# A nanobody against a Desulfurobacteriaceae phosphoesterase

The target is a phosphoesterase from Desulfurobacteriaceae, possibly one domain of a larger protein.

Target sequence: MKIAVVSDSHDNLSKIEEFAKIVNSEDIDLVIHCGDFVSPFSIKLLLSKLKCDFIGVFGNNDGEVAGLLKISGGLLEKTPIYKEIDGKRFAIMHEPFFVDSLSKSADFDYILYGHTHKLDTRVINGCQIINPGELCGYLTGKSTFVILDTFQRFVEVRVL

Starting nanobody (VHH): QVQLQESGGGLVQAGGSLRLSCAASGGSLSPYDMGWFRQAPGKEREFVAASNWDGRTLYYADSVRGRFTISRDNAKNTVYLEMNSLKPEDTAVYYCAARLSEGDDLVYEEDFDFWGQGTQVTVSS

Co-folded model of the target and the binder:
């Protein structure tokens, strides 16, 4: 199963469109967004363009909660969330709460987070940690996201 | 201290293929994250591709994804960039770079400590 992991899009509508175009042109089954959309307009654009399934969590800058819930059709959830996807155990959060301890627990195959705008692809005790960096590119100068394959267990960072 | 030397550049027609090699001396590449960067005439040096030290995480600029493949052969102490479906906009000097693995952000040239001299790739239209 191919999953695109993205975070911290911060209303960069042009990068959101570019991201969606790439995802739609590849065999991506699911987008997981680790938070910080900021406005309902940016999530509306993203969901209107995506052809695959979507999971999202709220970030610390997602203050328009009622608008974001309405526009997303209830797809955004309060972090942290725990999901089983393709037989793998996922922890999905925005702010990194106890990532090192959770990775060592052997309870998760994947831990996904955002917030820091910094790439993280560490493997700790067999757990794949992923921070996809920032889609917006405002803090680092690089717009990034990650593709993971749960079947082949590889990680690929994309730089826009 | 590791020293890097690129080879395999040259002139190729659009749609063609080249394989760049980055051979290391003065030490083993096995503990190093490896990257490829390029600089076109009058442009800033830009990221192309990278591999962390164990090869589990690959990094690609989207402009080369699906056309370029980074790989490493630790037995030959060499990193490769396979370039297929070459376009005139791929014309540049290509640089190999290395750093001791300490982090995850392999897309920034300032994080790499050791650099090759570069090899010219020219793609004619």
């Amino acid at each position: 199963m191919k999953i695109a992991v993205v975070s911290d899009s911060h209303d960069n509508l042009s990068k959101i469109e570019e991201f969606a175009k790439i995802v739609n042109s590849e065999d991506i089954d699911l987008v997981i967004h680790c938070g910080d959309f900021v406005s309902p307009f940016s999530i509306k654009l993203l969901l209107s363009k995506l052809k695959c399934d979507f999971i999202g969590v709220f970030g610390n800058n997602d203050g328009e909660v009622a608008g974001l819930l309405k526009i997303s059709g209830g797809l955004l959830e309060k972090t942290p969330i725990y999901k089983e996807i393709d037989g793998k155990r996922f922890a999905i959060m925005h702010e990194p709460f106890f990532v090192d301890s959770l990775s060592k627990s052997a309870d998760f195959d994947y831990i996904l987070y955002g917030h820091t705008h910094k790439l993280d692809t560490r493997v700790i005790n067999g757990c794949q940690i992923i921070n996809p960096g920032e889609l917006c590119g405002y803090l680092t100068g690089k717009s990034t996201f990650v593709i993971l394959d749960t079947f082949q267990r590889f990680v690929e960072v994309r730089v826009l | 201290q590791v020293q890097l030397q690129e080879s395999g550049g040259g002139l190729v027609q659009a749609g063609g293929s080249l394989r760049l090699s980055c051979a290391a001396s003065g030490g083993s590449l096995s503990p190093y994250d490896m990257g490829w960067f390029r600089q076109a005439p009058g442009k800033e040096r830009e990221f192309v591709a990278a591999s962390n030290w164990d090869g589990r995480t690959l990094y690609y600029a989207d402009s080369v994804r699906g056309r370029f493949t980074i790989s490493r052969d630790n037995a030959k102490n060499t990193v490769y960039l396979e370039m297929n479906s070459l376009k005139p906009e791929d014309t540049a000097v290509y640089y190999c770079a290395a750093r001791l693995s300490e982090g995850d952000d392999l897309v920034y040239e300032e994080d790499f400590d050791f650099w090759g001299q570069g090899t010219q790739v020219t793609v004619s239209s």

The site centres on the target's strand from F154 to V159, together with loop residues around L119, T121, T140 and K142. The binder's L58, Y60 and D62 hydrogen bond to that strand backbone to backbone, while its CDR3 reaches the loops. Numbering is sequential along each chain and follows no antibody scheme.

All structures and binding effects here, however plausible, are computed predictions rather than measurements. Each variant is made from the running best, initially the starting design.

## Y59N

The binder's Y59, in CDR2, rests on the target's V157. Were it asparagine, how would the binder fare?

Far worse, by prediction, and the starting design stays. No reliable binding pose emerges. Asparagine is short and polar, and probably cannot cover the valine as an aromatic ring does.

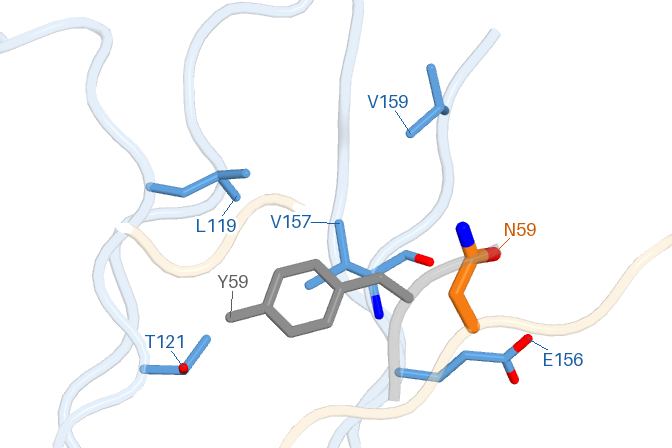
Y59N near the target's T121 and V157, with the old side chain gray, the new one orange and target residues blue. These views use one predicted model apiece and draw its polar contacts as dashes; some don't hold up in repeat predictions, and the text doesn't count them.

## L58I

The binder's L58, in CDR2, pairs its backbone with the target's V155 and V157. What happens to binding with isoleucine there?

Predicted binding decreases, so leucine stays. The variant has no dependable pose. Isoleucine branches closer to the backbone than leucine, which may fit poorly where the two chains meet.

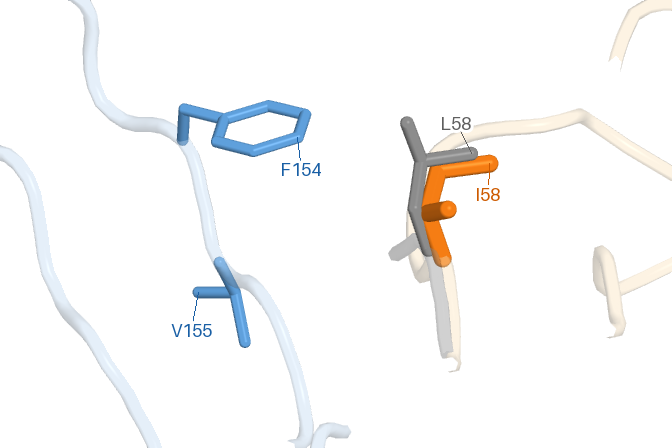
L58I beside the target's F154 and V155.

## R99L

The binder's R99, in CDR3, has no lasting contact with the target. Does leucine there make a weaker binder?

It is predicted to be stronger, in fact, and becomes the running best. L99 also stays clear of the target, but the binder's L58 now leans on the target's F154. The benefit is presumably indirect, perhaps through how CDR3 folds.

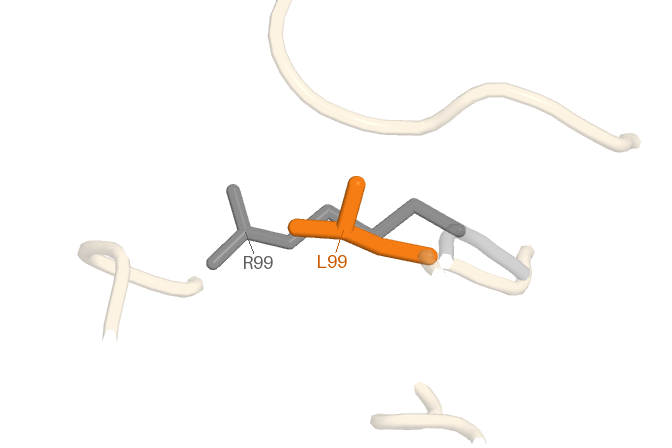
R99L, with no target residue close enough to draw.

## F112I

The binder's F112, also in CDR3, makes no steady target contact. Would swapping the running best for F112I improve binding?

No, the prediction is a large setback, and the change is dropped. The binder adopts a different pose, with I112 grazing the target's F98. Losing the ring may alter how CDR3 is supported in this design.

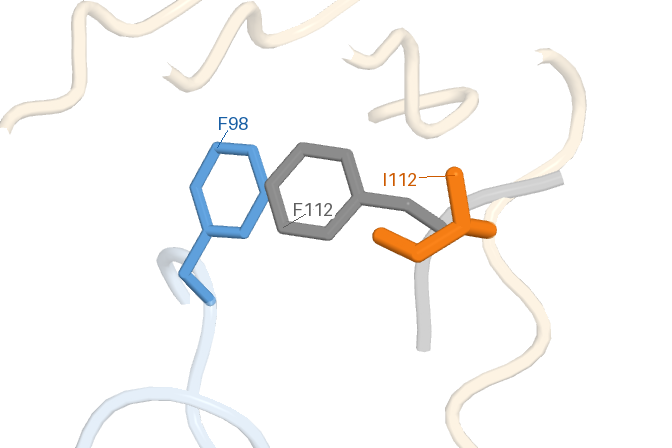
F112I and the target's F98, with the old binder laid onto the new pose.

## T57K

The binder's T57, in CDR2, sits against the target's T121 and V155. Is lysine there a gain or a loss?

Seemingly a large loss in predicted binding, so threonine stays. K57 holds neither contact, and the binder's D105 loses its hydrogen bond to the backbone of the target's L119. A long, charged side chain probably cannot settle into this small space.

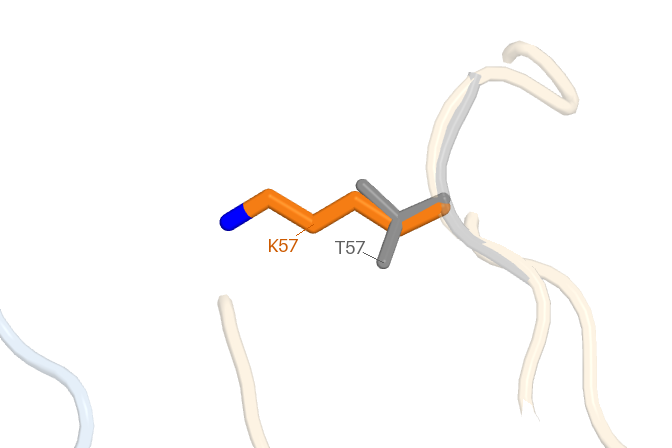
T57K, with the old binder laid onto the new pose and no target residue close enough to draw.

## Y59W

In the running best, the binder's Y59 lies on the target's V157 and hydrogen bonds to its T121. Which binds more strongly, this design or Y59W?

The running best is predicted to, by a wide margin, and it stays. With tryptophan, no convincing pose is found. Aromatic character alone seems insufficient: the double ring is bulkier and lacks tyrosine's hydroxyl.

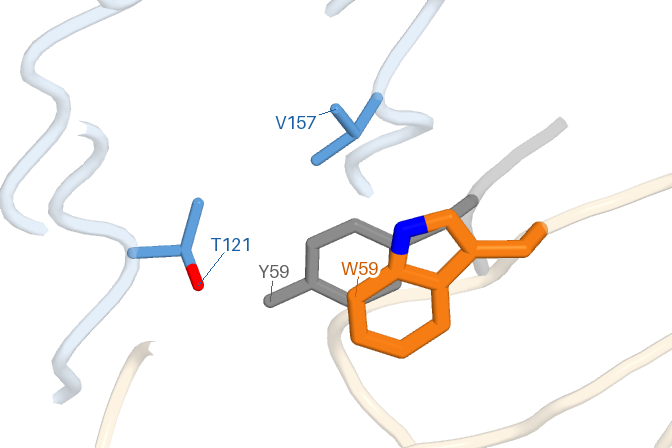
Y59W beside the target's T121 and V157.

## D33N/T57V

The binder's D33, in CDR1, has no steady target contact, while its T57 touches the target's T121 and V155. With asparagine at 33 and valine at 57, how would it fare?

Likely better, by prediction, and both changes carry forward. N33 stays off the target, and V57 keeps threonine's two contacts. Elsewhere, the binder's D62 nears the like-charged target E26, and its D105 stops packing on the target's L119. Valine offers threonine's shape with a methyl replacing the hydroxyl, which may suit V155, but neither change can be credited alone.

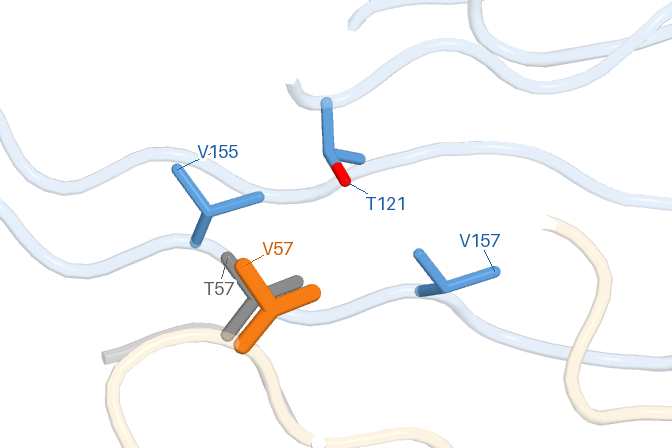
T57V among the target's T121, V155 and V157.

## Y59G

The binder's Y59 still covers the target's V157. What happens to binding if it becomes glycine?

Predicted binding falls steeply, and tyrosine stays. Again there is no reliable pose. Glycine removes the side chain and loosens the backbone. Together with asparagine and tryptophan, this suggests a need for tyrosine's particular size and shape.

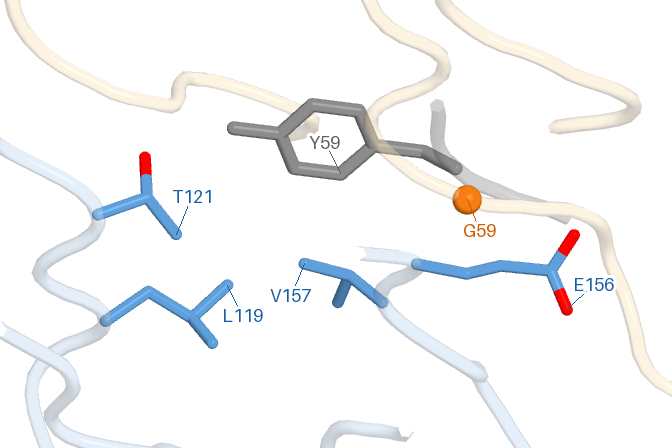
Y59G near the target's T121 and V157, with the variant laid onto the earlier design's pose.

## L58M

The binder's L58 touches the target's F154, besides pairing with V155 and V157. Does methionine there weaken binding?

No, the two are predicted to be about equivalent, and leucine is retained. M58 keeps the backbone bonds but loses F154, while the binder's R56 and D105 pick up the target's V123 and L119, respectively. Like leucine and unlike isoleucine, methionine is unbranched at its first side-chain carbon, which may be why it is tolerated.

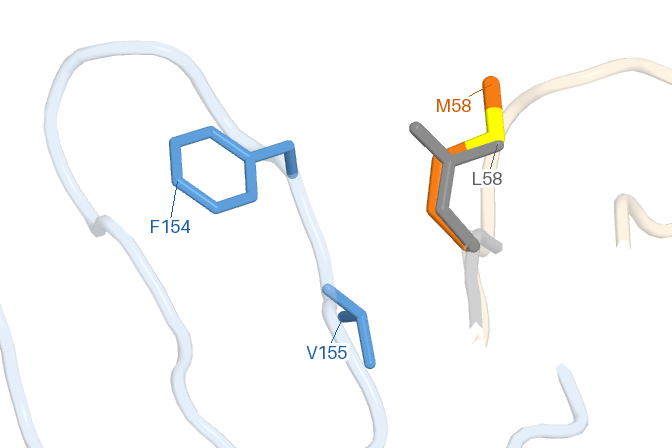
L58M beside the target's F154 and V155.

## D105L/Y108F

In CDR3, the binder's D105 brushes the target's K118 and L119. Its Y108 lies against the target's T140 and K142, hydrogen bonding to T140. Would leucine at 105 and phenylalanine at 108 be an improvement?

No, a large setback is predicted, and neither is kept. The variant finds no dependable pose. Both changes remove hydrogen-bonding groups next to largely polar loops, a plausible cost, though their shares cannot be separated.

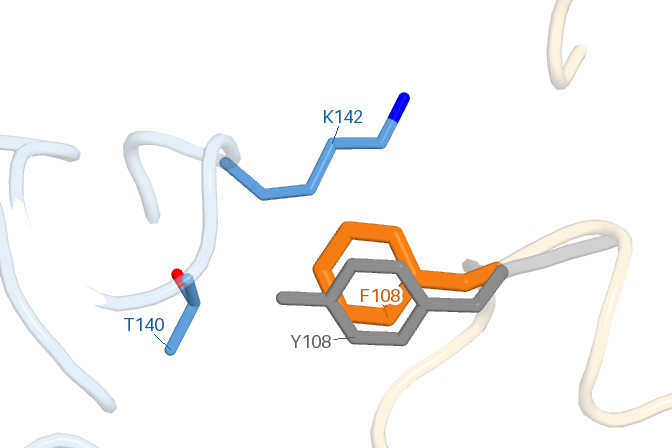
Y108F by the target's T140 and K142, with the variant laid onto the earlier design's pose.

## V57L

The binder's V57 nestles against the target's T121 and V155. Is leucine there a gain or a loss?

The prediction is a heavy loss, so valine stays. L57 touches the same two residues, so the contacts do not explain it. Since threonine and valine fare better than lysine and leucine, the position probably favors a short side chain branched near the backbone.

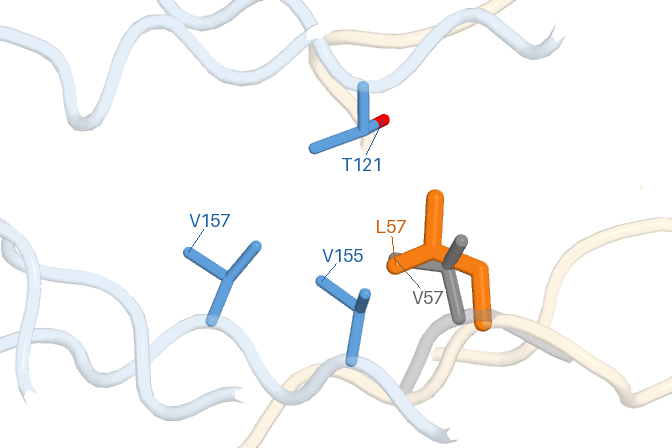
V57L among the target's T121, V155 and V157.

## S30P

The binder's S30, in CDR1, has no lasting target contact. Which binds more strongly, the running best or S30P?

The variant appears stronger in the prediction and becomes the running best. P30 gains no contact. Proline restricts the backbone and might steady CDR1, though the interface offers no direct explanation.

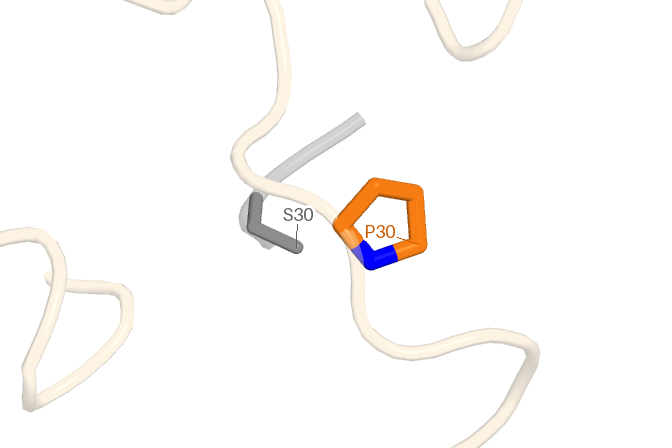
S30P, with no target residue near enough to show.

## E102G

The binder's E102, in CDR3, holds no steady contact with the target. Were it glycine, how would the binder fare?

Likely worse, by prediction, so glutamate stays. G102 makes no steady contact either. Glycine may leave CDR3 too flexible to present its contacting residues well.

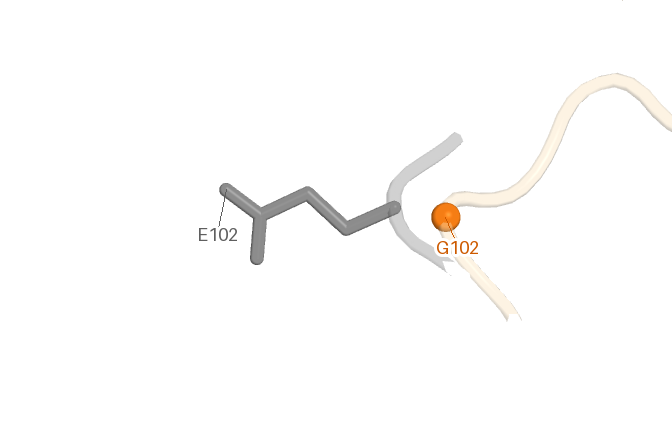
E102G, with no target residue within drawing range.

## L29S

The binder's L29, in CDR1, is also out of steady contact with the target. What happens to binding with serine there?

Predicted binding increases, and the change carries forward. S29 adds no contact, so the cause is unclear. A small polar residue may simply suit the loop beside the binder's P30.

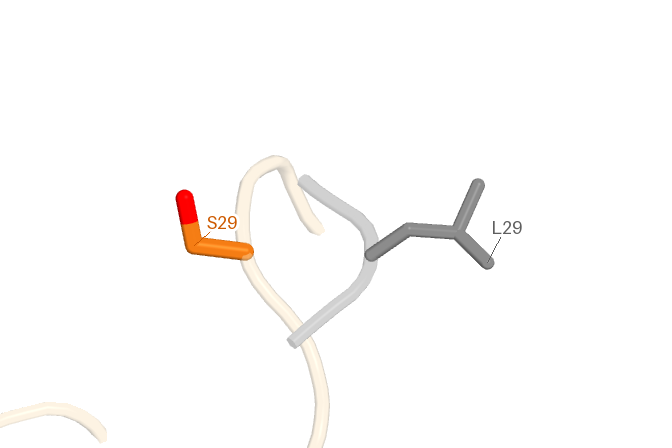
L29S, with no target residue close enough to draw.

## R56M/V107Y

The binder's R56, in CDR2, hydrogen bonds to the target's Q128. Its V107, in CDR3, packs against the target's L119 and V159. Do methionine at 56 and tyrosine at 107 weaken binding?

Yes, the variant is predicted to be much weaker, and both changes are dropped. M56 loses the hydrogen bond and only skims the target's R153, F154 and V155. Y107 keeps V159 but trades L119 for K142 and T144. The binder's Y108 gains a bond to the backbone of the target's T140, while its D104 and D105 let go of the target's T121 and K118, respectively. The lost bond or the bulkier ring could be responsible, or both.

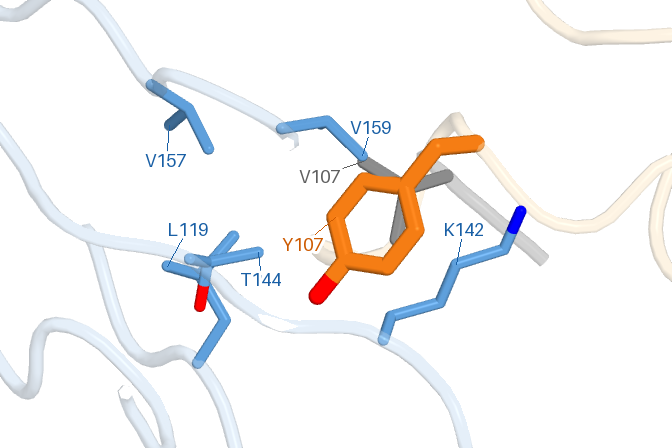
V107Y among the target's L119, K142, T144 and V159.

## F112I

The binder's F112 still has no steady target contact, but the running best has acquired D33N, T57V, S30P and L29S since this change was first tried. Would isoleucine improve binding now?

Yes, an improvement is predicted, and the variant becomes the running best. I112 stays off the target, yet CDR3's contacts shift. The binder's D105 now touches and hydrogen bonds to the target's T121, and its V107 reaches the target's K142. The binder's D104 gives up a bond to T121's backbone but moves away from the target's D120, probably easing repulsion between the two acids. The same change can thus have opposite effects in different backgrounds.

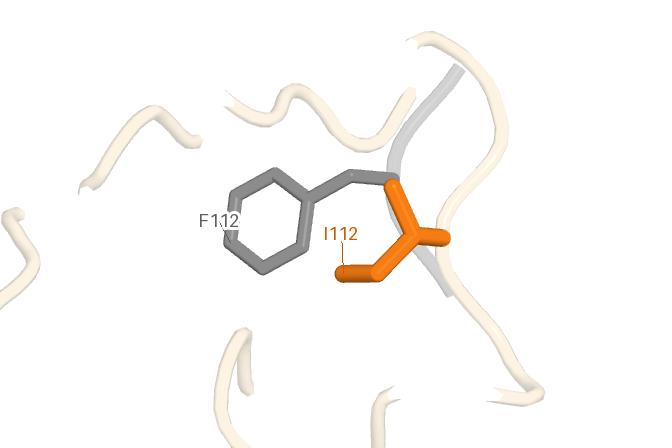
F112I, with no target residue near enough to show.

## D105F

The binder's D105 lies against the target's L119 and T121, hydrogen bonding to T121. Is phenylalanine there a gain or a loss?

Seemingly a loss in predicted binding, so aspartate stays. F105 holds no steady contact. The binder's D104 takes over bonding to T121, which brings it close to the target's D120 again. As the leucine-containing variant also hints, position 105 seems to prefer a small polar side chain.

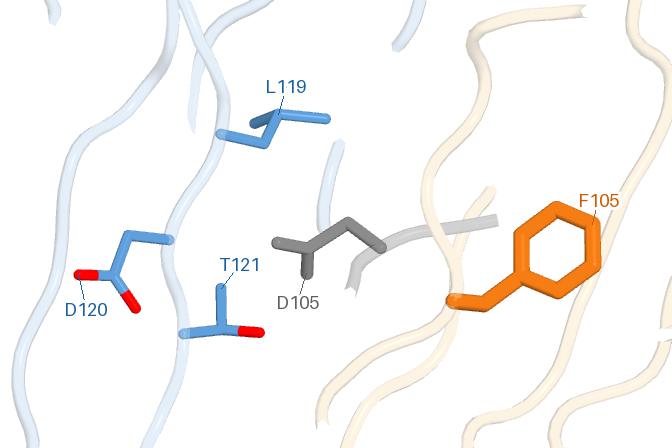
D105F near the target's L119, D120 and T121.

## What the target wants from a binder

The overall best carries L29S/S30P/D33N/T57V/R99L/F112I. It is predicted to bind far better than the start, with a confidently modelled interface.

Final sequence: QVQLQESGGGLVQAGGSLRLSCAASGGSSPPYNMGWFRQAPGKEREFVAASNWDGRVLYYADSVRGRFTISRDNAKNTVYLEMNSLKPEDTAVYYCAALLSEGDDLVYEEDIDFWGQGTQVTVSS

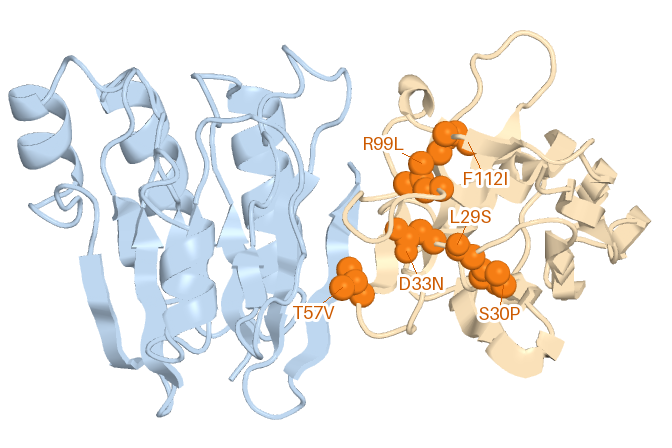
The final complex, with the target pale blue, the binder pale orange and side chains that differ from the start as orange spheres.

The predictions favor a binder that pairs backbone to backbone with the target's V155, V157 and V159, through its own L58, Y60 and D62. Around that pairing, the binder's F47 covers the target's V159, and its D62 and R65 form salt bridges with the target's R158 and E156, respectively. These framework positions were never varied, so their importance is inferred from contacts.

In CDR2, the favored side chains are short and branched at 57, against the target's T121 and V155; leucine or methionine at 58; and tyrosine at 59, covering the target's V157 and bonding to T121. In CDR3, the best design uses aspartate at 105 to bond with the target's T121, valine at 107 against L119, K142 and V159, and tyrosine at 108 against K118, L119, T140 and K142. The binder's D111 adds a salt bridge to the target's K118.

The predictions discourage long side chains at binder position 57, isoleucine at 58, replacing Y59, glycine at 102 and hydrophobic residues at 105, as well as the pairs R56M/V107Y and D105L/Y108F. Of the retained changes, only T57V steadily touches the target, so residues that shape the loops also deserve attention, each judged in the design that will carry it.